Engineer: The target is hydrogenase maturation factor HypA from Corynebacterium: MASNLPIRVGDVHEVALATQLAAVVKRAAQGRPVARINVEIGALRQVVPASLHYAWRFVSRETSLEDSELALEFLPCIIRCDCGFEGGMNGEYSVLCPECGRPGTVIQGEEFRVIDIEVLRSR

The starting antibody Fv, numbered sequentially along each chain, is: VH: EVQLVQSGAEVKKPGSSVKVSCKASGGTLSNYALSWVRQAPGQGLEWMGVIWVSPGYINYAQKFQGRVTITADESTSTAYMELSSLRSEDTAVYYCAREKYGYLGFGYWGQGTLVTVSS VL: NFMLTQPHSVSESPGKTVTISCTRSSIEFDIGFVQWYQQRPGSAPTTVIFESKKRPSGVPDRFSGSIDSSSNSASLTISGLKTEDEADYYCQSFDISAEVDVFGGGTKLTVL

Folding the sequences together gives this model.
Amino acid sequence: MASNLPIRVGDVHEVALATQLAAVVKRAAQGRPVARINVEIGALRQVVPASLHYAWRFVSRETSLEDSELALEFLPCIIRCDCGFEGGMNGEYSVLCPECGRPGTVIQGEEFRVIDIEVLRSR
Amino acid sequence: EVQLVQSGAEVKKPGSSVKVSCKASGGTLSNYALSWVRQAPGQGLEWMGVIWVSPGYINYAQKFQGRVTITADESTSTAYMELSSLRSEDTAVYYCAREKYGYLGFGYWGQGTLVTVSS
Amino acid sequence: NFMLTQPHSVSESPGKTVTISCTRSSIEFDIGFVQWYQQRPGSAPTTVIFESKKRPSGVPDRFSGSIDSSSNSASLTISGLKTEDEADYYCQSFDISAEVDVFGGGTKLTVL
């Protein structure tokens, strides 16, 4: 592995995520043309929207998924702490409770899932 | 069809600020990248920054960092670009541009807003 | 950031074919996906090619786009050139490392 070259974690990360999405979507579509893919992404996934859209075009080109629209819904990080705190972190990547400093339980923010797909049909 | 309609031309003094609006009709700004692009007289296109209204992702070209603020109001389907500390070289046509079909690139363009900065 | 370099101007006669190049300065990455915009004087740009080779609905098929990976460049080709094709043309790509969009300097097409 080239240790001294800048490899952006986001570039590798979003390509891997797009590859995983493509596999899931192809299975769900069962050969039907796909128009739109609705995806939920939690803030703790640290996805840059522009980078994931770029990765999707790269992964989907010259496949059955070409021309499909990737629709992203981002969900904020929400933690719950035994101290009684429950709240959003507003783009924070820390899960430490702002009240007591202990790690909270993540109740939202780790999502990466296809909610549904819209296929094109011929009748 | 989506249409982007921008606010009217502005004449500003150096050191002041300008806020240009971009209203979407026939569609939404939610879940689509909206960028601001300017063009000085006789010059090329220059990307200024982008907003994704959800999740509120914003990024600016380094040249404008600290002077530009891009915002949006989902209830009115309107985006805004504010440029502060205006100089004569900020004289340009300012465009808003939105992606189309969820693909890379700018499929919808506003009509442009001329901002003239003169002393 | 990388730069996208276009010829400043090109000209050709009606009915002929013109090719406008767009070369990426960075050698670390492929040029990626390239969009092409047409801009007539006094008007906003309009898309003639997106994602390197695709035409929006309503764009004539005499407009085509291509990628040459060996030279890290993209090209816009206009065949059957018409006087209404006289315009400025811009290429654009996304710089994934800086997370910004980059435009080429523009090419003035004159149809003589």

Analyst: Every structure and binding outcome here comes from computation rather than measurement.

Engineer: VL Gly32, in CDR-L1, only grazes target Tyr54. Does the G32R mutant hold on to the target more tightly?

Analyst: Seemingly not; its predicted grip loosens, and the starting design remains the incumbent. No reliable pose emerges, so contacts cannot explain the loss. One possibility is that a positive charge is unwelcome near target Arg61.

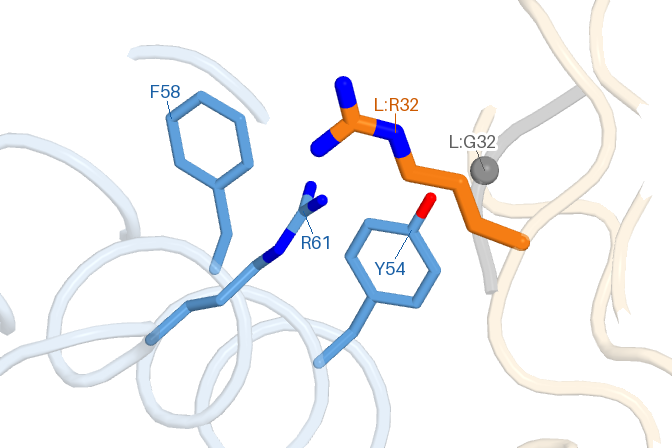
VL G32R, with the old side chain gray, the new one orange, and target Tyr54, Phe58 and Arg61 blue. Dashes in these pictures mark polar contacts in a single prediction; the text counts only contacts that most of the models share.

Engineer: VH Tyr101, in CDR-H3, brushes target Glu69. How does Y101P fare against the incumbent?

Analyst: It is predicted to fare better and becomes the incumbent. Proline rests against target Glu69. VH Trp52 gains contact with target Ala50 and VH Pro55 with target Pro49, while VL Ile96 loses target Asp11. Proline's restricted backbone may hold the loop in a shape that seats the antibody better.

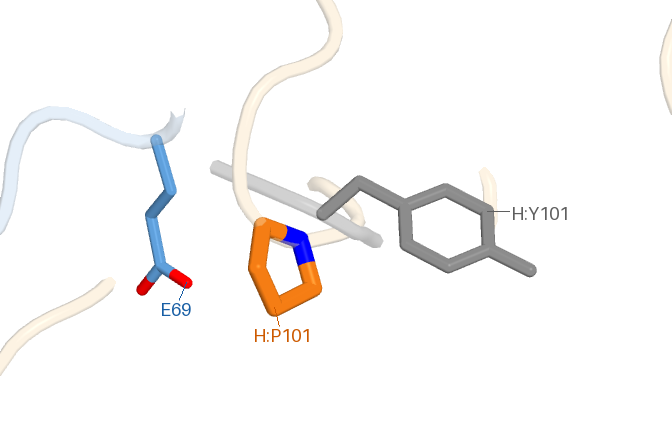
VH Y101P beside target Glu69.

Engineer: With VH Pro101 now against target Glu69, does P101T make this a better binder?

Analyst: No, a worse one by prediction, so proline stays. Threonine also contacts target Glu69, suggesting that proline's advantage lies in loop shape more than in that contact.

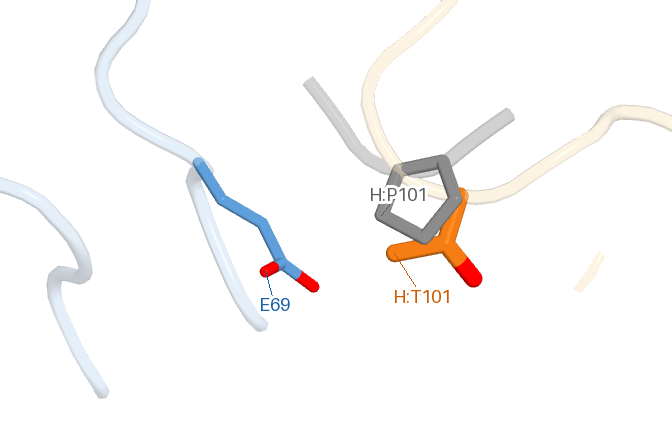
VH P101T beside target Glu69.

Engineer: VH Leu104, in CDR-H3, lies against target Tyr54 and Arg57. Where does L104G land relative to the incumbent?

Analyst: Far below it in predicted binding, with no dependable pose. Glycine probably strips away nonpolar cover from this target helix, and may loosen the loop too.

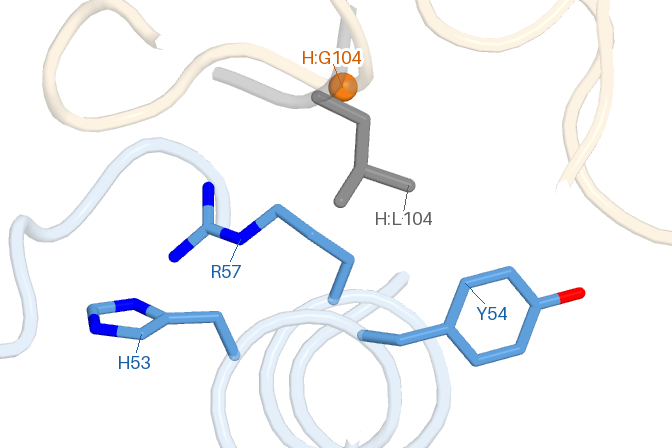
VH L104G laid onto the incumbent's pose, with target His53, Tyr54 and Arg57.

Engineer: VH Gly102, in CDR-H3, makes a backbone hydrogen bond to target Arg57. Would G102N help or hurt?

Analyst: Neither, really, in the predictions, so glycine stays. Asparagine instead hydrogen-bonds to the backbone of target Asp67 and Glu69 and leans on the latter, but VL Lys54 loses its salt bridge to target Asp67. The gains and losses may cancel.

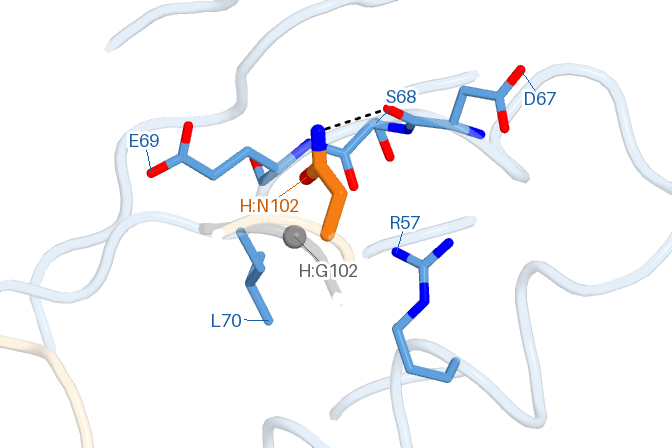
VH G102N with target Arg57, Asp67, Ser68, Glu69 and Leu70.

Engineer: VL Lys54, in CDR-L2, rests on target Glu66 and forms salt bridges with it and target Asp67. How would you describe the impact of K54S on binding?

Analyst: Strongly negative, as modelled. Serine keeps no lasting contact with the target. Short and uncharged, it presumably can neither reach nor complement this acidic loop.

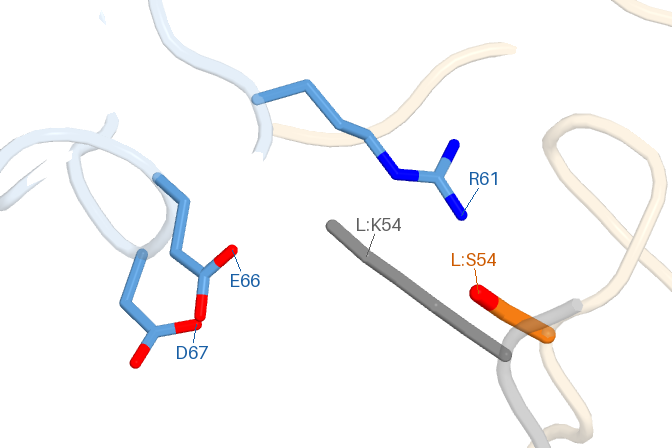
VL K54S with target Arg61, Glu66 and Asp67.

Engineer: Back at VH Leu104, against target Tyr54 and Arg57, does the L104I mutant hold on more tightly?

Analyst: Seemingly not; its computed grip weakens. Isoleucine touches the same residues and is just as large, but it branches closer to the backbone, which may spoil the fit.

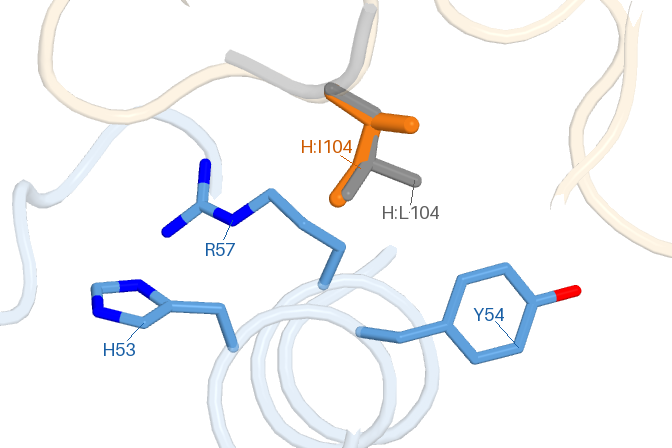
VH L104I with target His53, Tyr54 and Arg57.

Engineer: VL Glu99, in CDR-L3, sits against target Val48. How does E99N compare with the incumbent?

Analyst: It is predicted to fare worse. Asparagine trades that contact for a hydrogen bond to target Ser51. Because polar groups must give up water to pair, the new bond may not repay the loss of glutamate's reach or charge.

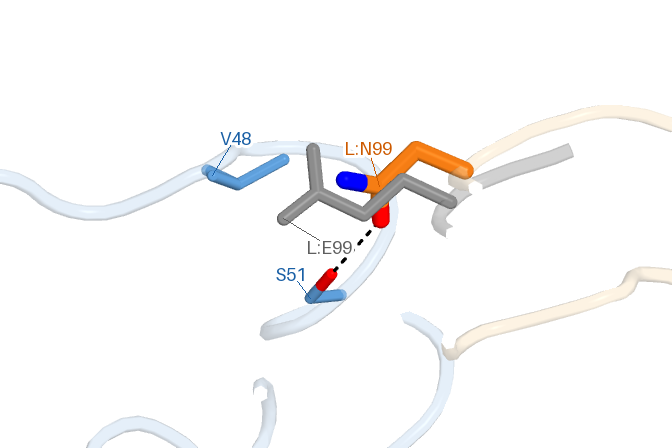
VL E99N with target Val48 and Ser51.

Engineer: L104S puts serine where VH Leu104 meets target Tyr54 and Arg57. Does that make a better binder?

Analyst: No, the prediction is a far worse one, and its placement is uncertain. A small polar side chain probably cannot cover the tyrosine ring and arginine stem as leucine does.

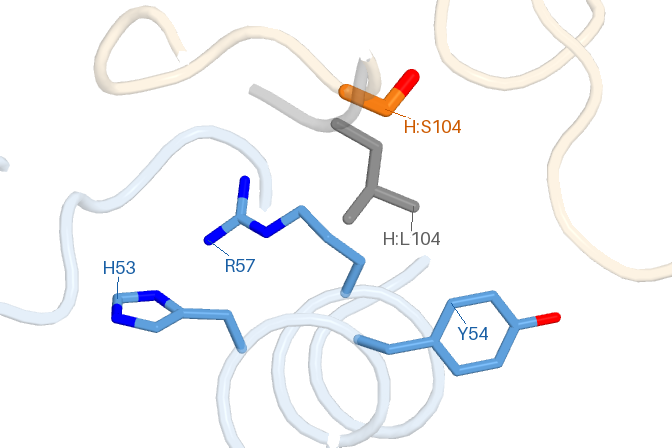
VH L104S laid onto the incumbent's pose, with target His53, Tyr54 and Arg57.

Engineer: VL Phe29, in CDR-L1, contacts target Ile7. Where does the F29L mutant land?

Analyst: On par with the incumbent in predicted binding, so phenylalanine stays. Leucine loses that contact and only skims target Arg8, suggesting that contact with this stretch contributes little.

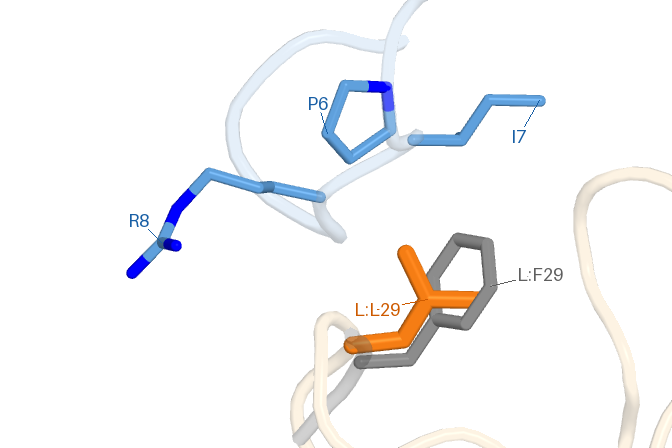
VL F29L with target Pro6, Ile7 and Arg8.

Engineer: VL Gly32 still only grazes target Tyr54. Would G32Y help or hurt the interaction?

Analyst: It is predicted to help, and joins VH Y101P in the incumbent. Tyrosine settles against target Phe58, plausibly adding aromatic contact that glycine cannot supply. Bulk alone therefore seems an unlikely explanation for arginine's result here.

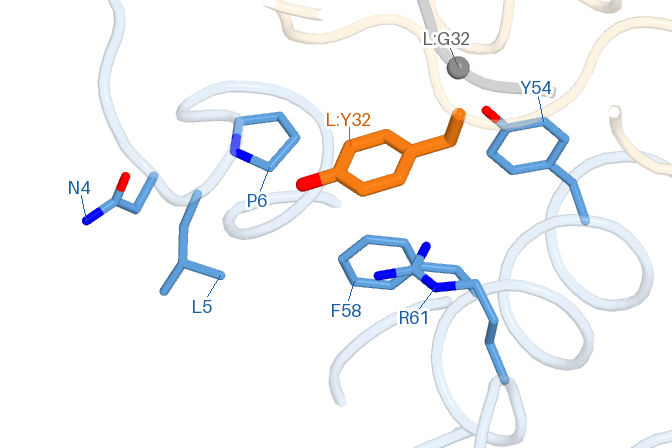
VL G32Y with target Asn4, Leu5, Pro6, Tyr54, Phe58 and Arg61.

Engineer: What is the impact of L104F, where VH Leu104 covers target Tyr54 and Arg57?

Analyst: Negative, as computed, so leucine stays. Phenylalanine keeps both contacts, while VL Ile31 gains target Phe58 and VL Phe94 gains target Ser51. The contacts do not explain the drop; perhaps the larger, flat ring fits less comfortably.

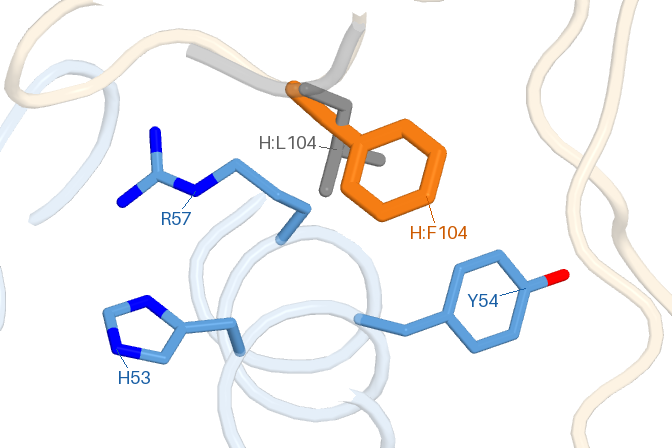
VH L104F with target His53, Tyr54 and Arg57.

Engineer: VH Ala33, in CDR-H1, has no consistent contact with the target. Does the A33G mutant hold on more tightly?

Analyst: Seemingly yes; predicted binding improves, and the incumbent takes on this replacement. Glycine makes no consistent contact either, so any cause is probably indirect. Removing the methyl group might give neighboring side chains or loops room to settle.

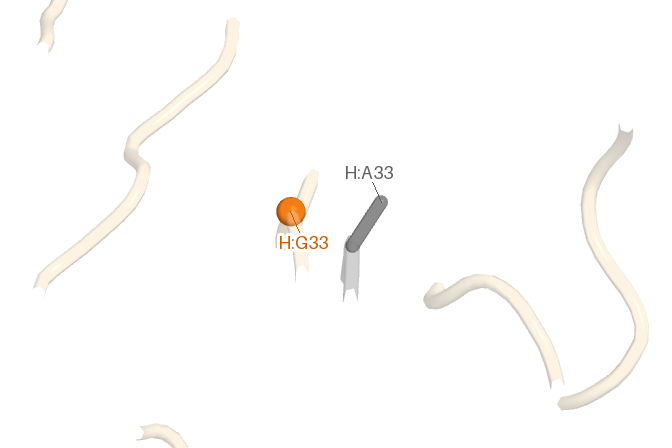
VH A33G, with no target residue close enough to be drawn.

Engineer: VH Gly102 still has its backbone hydrogen bond to target Arg57. How does G102Y fare?

Analyst: About equally in the predictions, so the incumbent stands. Tyrosine preserves that bond and rests on target Glu69, and VL Glu51 no longer sits close to the similarly charged target Asp67. These changes look favorable, so the contacts leave the tie unexplained.

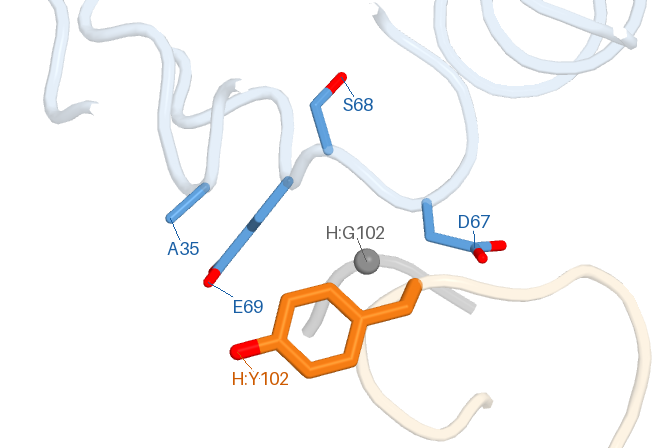
VH G102Y with target Ala35, Asp67, Ser68 and Glu69.

Engineer: VL Asp30, in CDR-L1, makes no lasting contact with the target. Does D30L make this a better binder?

Analyst: No, it is expected to be much the same and is not kept. Leucine also finds no regular partner, which suggests that the charge here matters little to the interface.

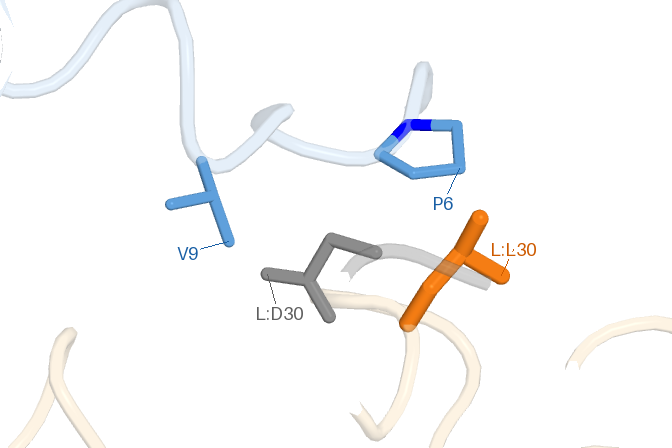
VL D30L with target Pro6 and Val9.

Engineer: With VL Asp30 still lacking a target partner, where does D30F land relative to the incumbent?

Analyst: On par, by prediction, so aspartate stays. Phenylalanine does reach target Arg8, but as at VL position 29, contact near the target's N-terminus appears to be worth little.

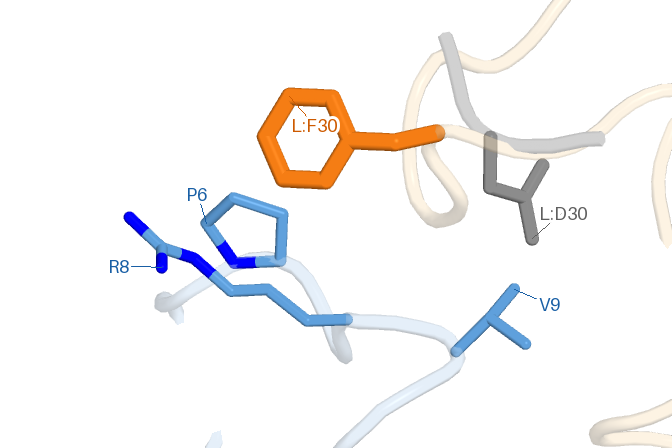
VL D30F with target Pro6, Arg8 and Val9.

Engineer: Which design is best overall?

Analyst: The incumbent carrying VH A33G/Y101P and VL G32Y, predicted to bind far better than the start and with a confidently modelled interface: VH: EVQLVQSGAEVKKPGSSVKVSCKASGGTLSNYGLSWVRQAPGQGLEWMGVIWVSPGYINYAQKFQGRVTITADESTSTAYMELSSLRSEDTAVYYCAREKPGYLGFGYWGQGTLVTVSS VL: NFMLTQPHSVSESPGKTVTISCTRSSIEFDIYFVQWYQQRPGSAPTTVIFESKKRPSGVPDRFSGSIDSSSNSASLTISGLKTEDEADYYCQSFDISAEVDVFGGGTKLTVL

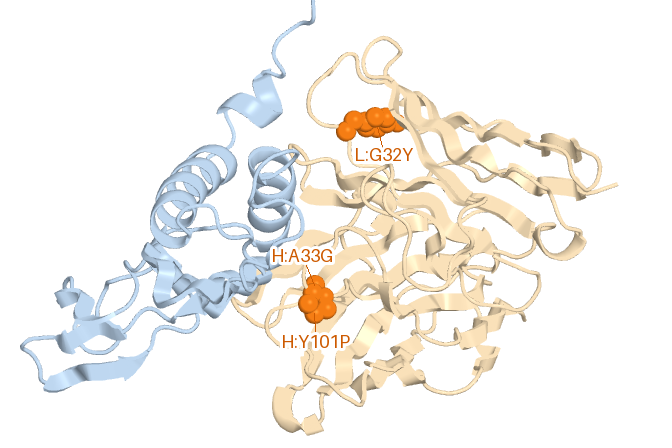
The whole final complex, with the target pale blue, the binder pale orange, and side chains that differ from the start as orange spheres.

Engineer: What does this target want from a binder?

Analyst: The predictions favor well-fitted nonpolar cover on the target helix bearing Tyr54, Arg57 and Phe58, together with a long, positive side chain, VL Lys54, facing target Glu66 and Asp67. At VH 104, leucine beats isoleucine and phenylalanine, and far outdoes glycine and serine. VH Trp52, Pro55 and Tyr57 and VL Phe33, Phe94 and Ile96 add largely nonpolar contacts, though no mutant tests them.

They also favor proline at VH 101 and glycine at VH 33, possibly for loop shape, and glutamate at VL 99 against target Val48. Tyrosine is preferred at VL 32, although in the final model it is neighboring VL Ile31 that rests on target Phe58, so the benefit may be partly indirect.

The predictions argue against arginine at VL 32, serine at VL 54, asparagine at VL 99 and threonine at VH 101. The replacements at VL 29, VL 30 and VH 102 change little, so a new contact alone is a poor reason to expect tighter binding.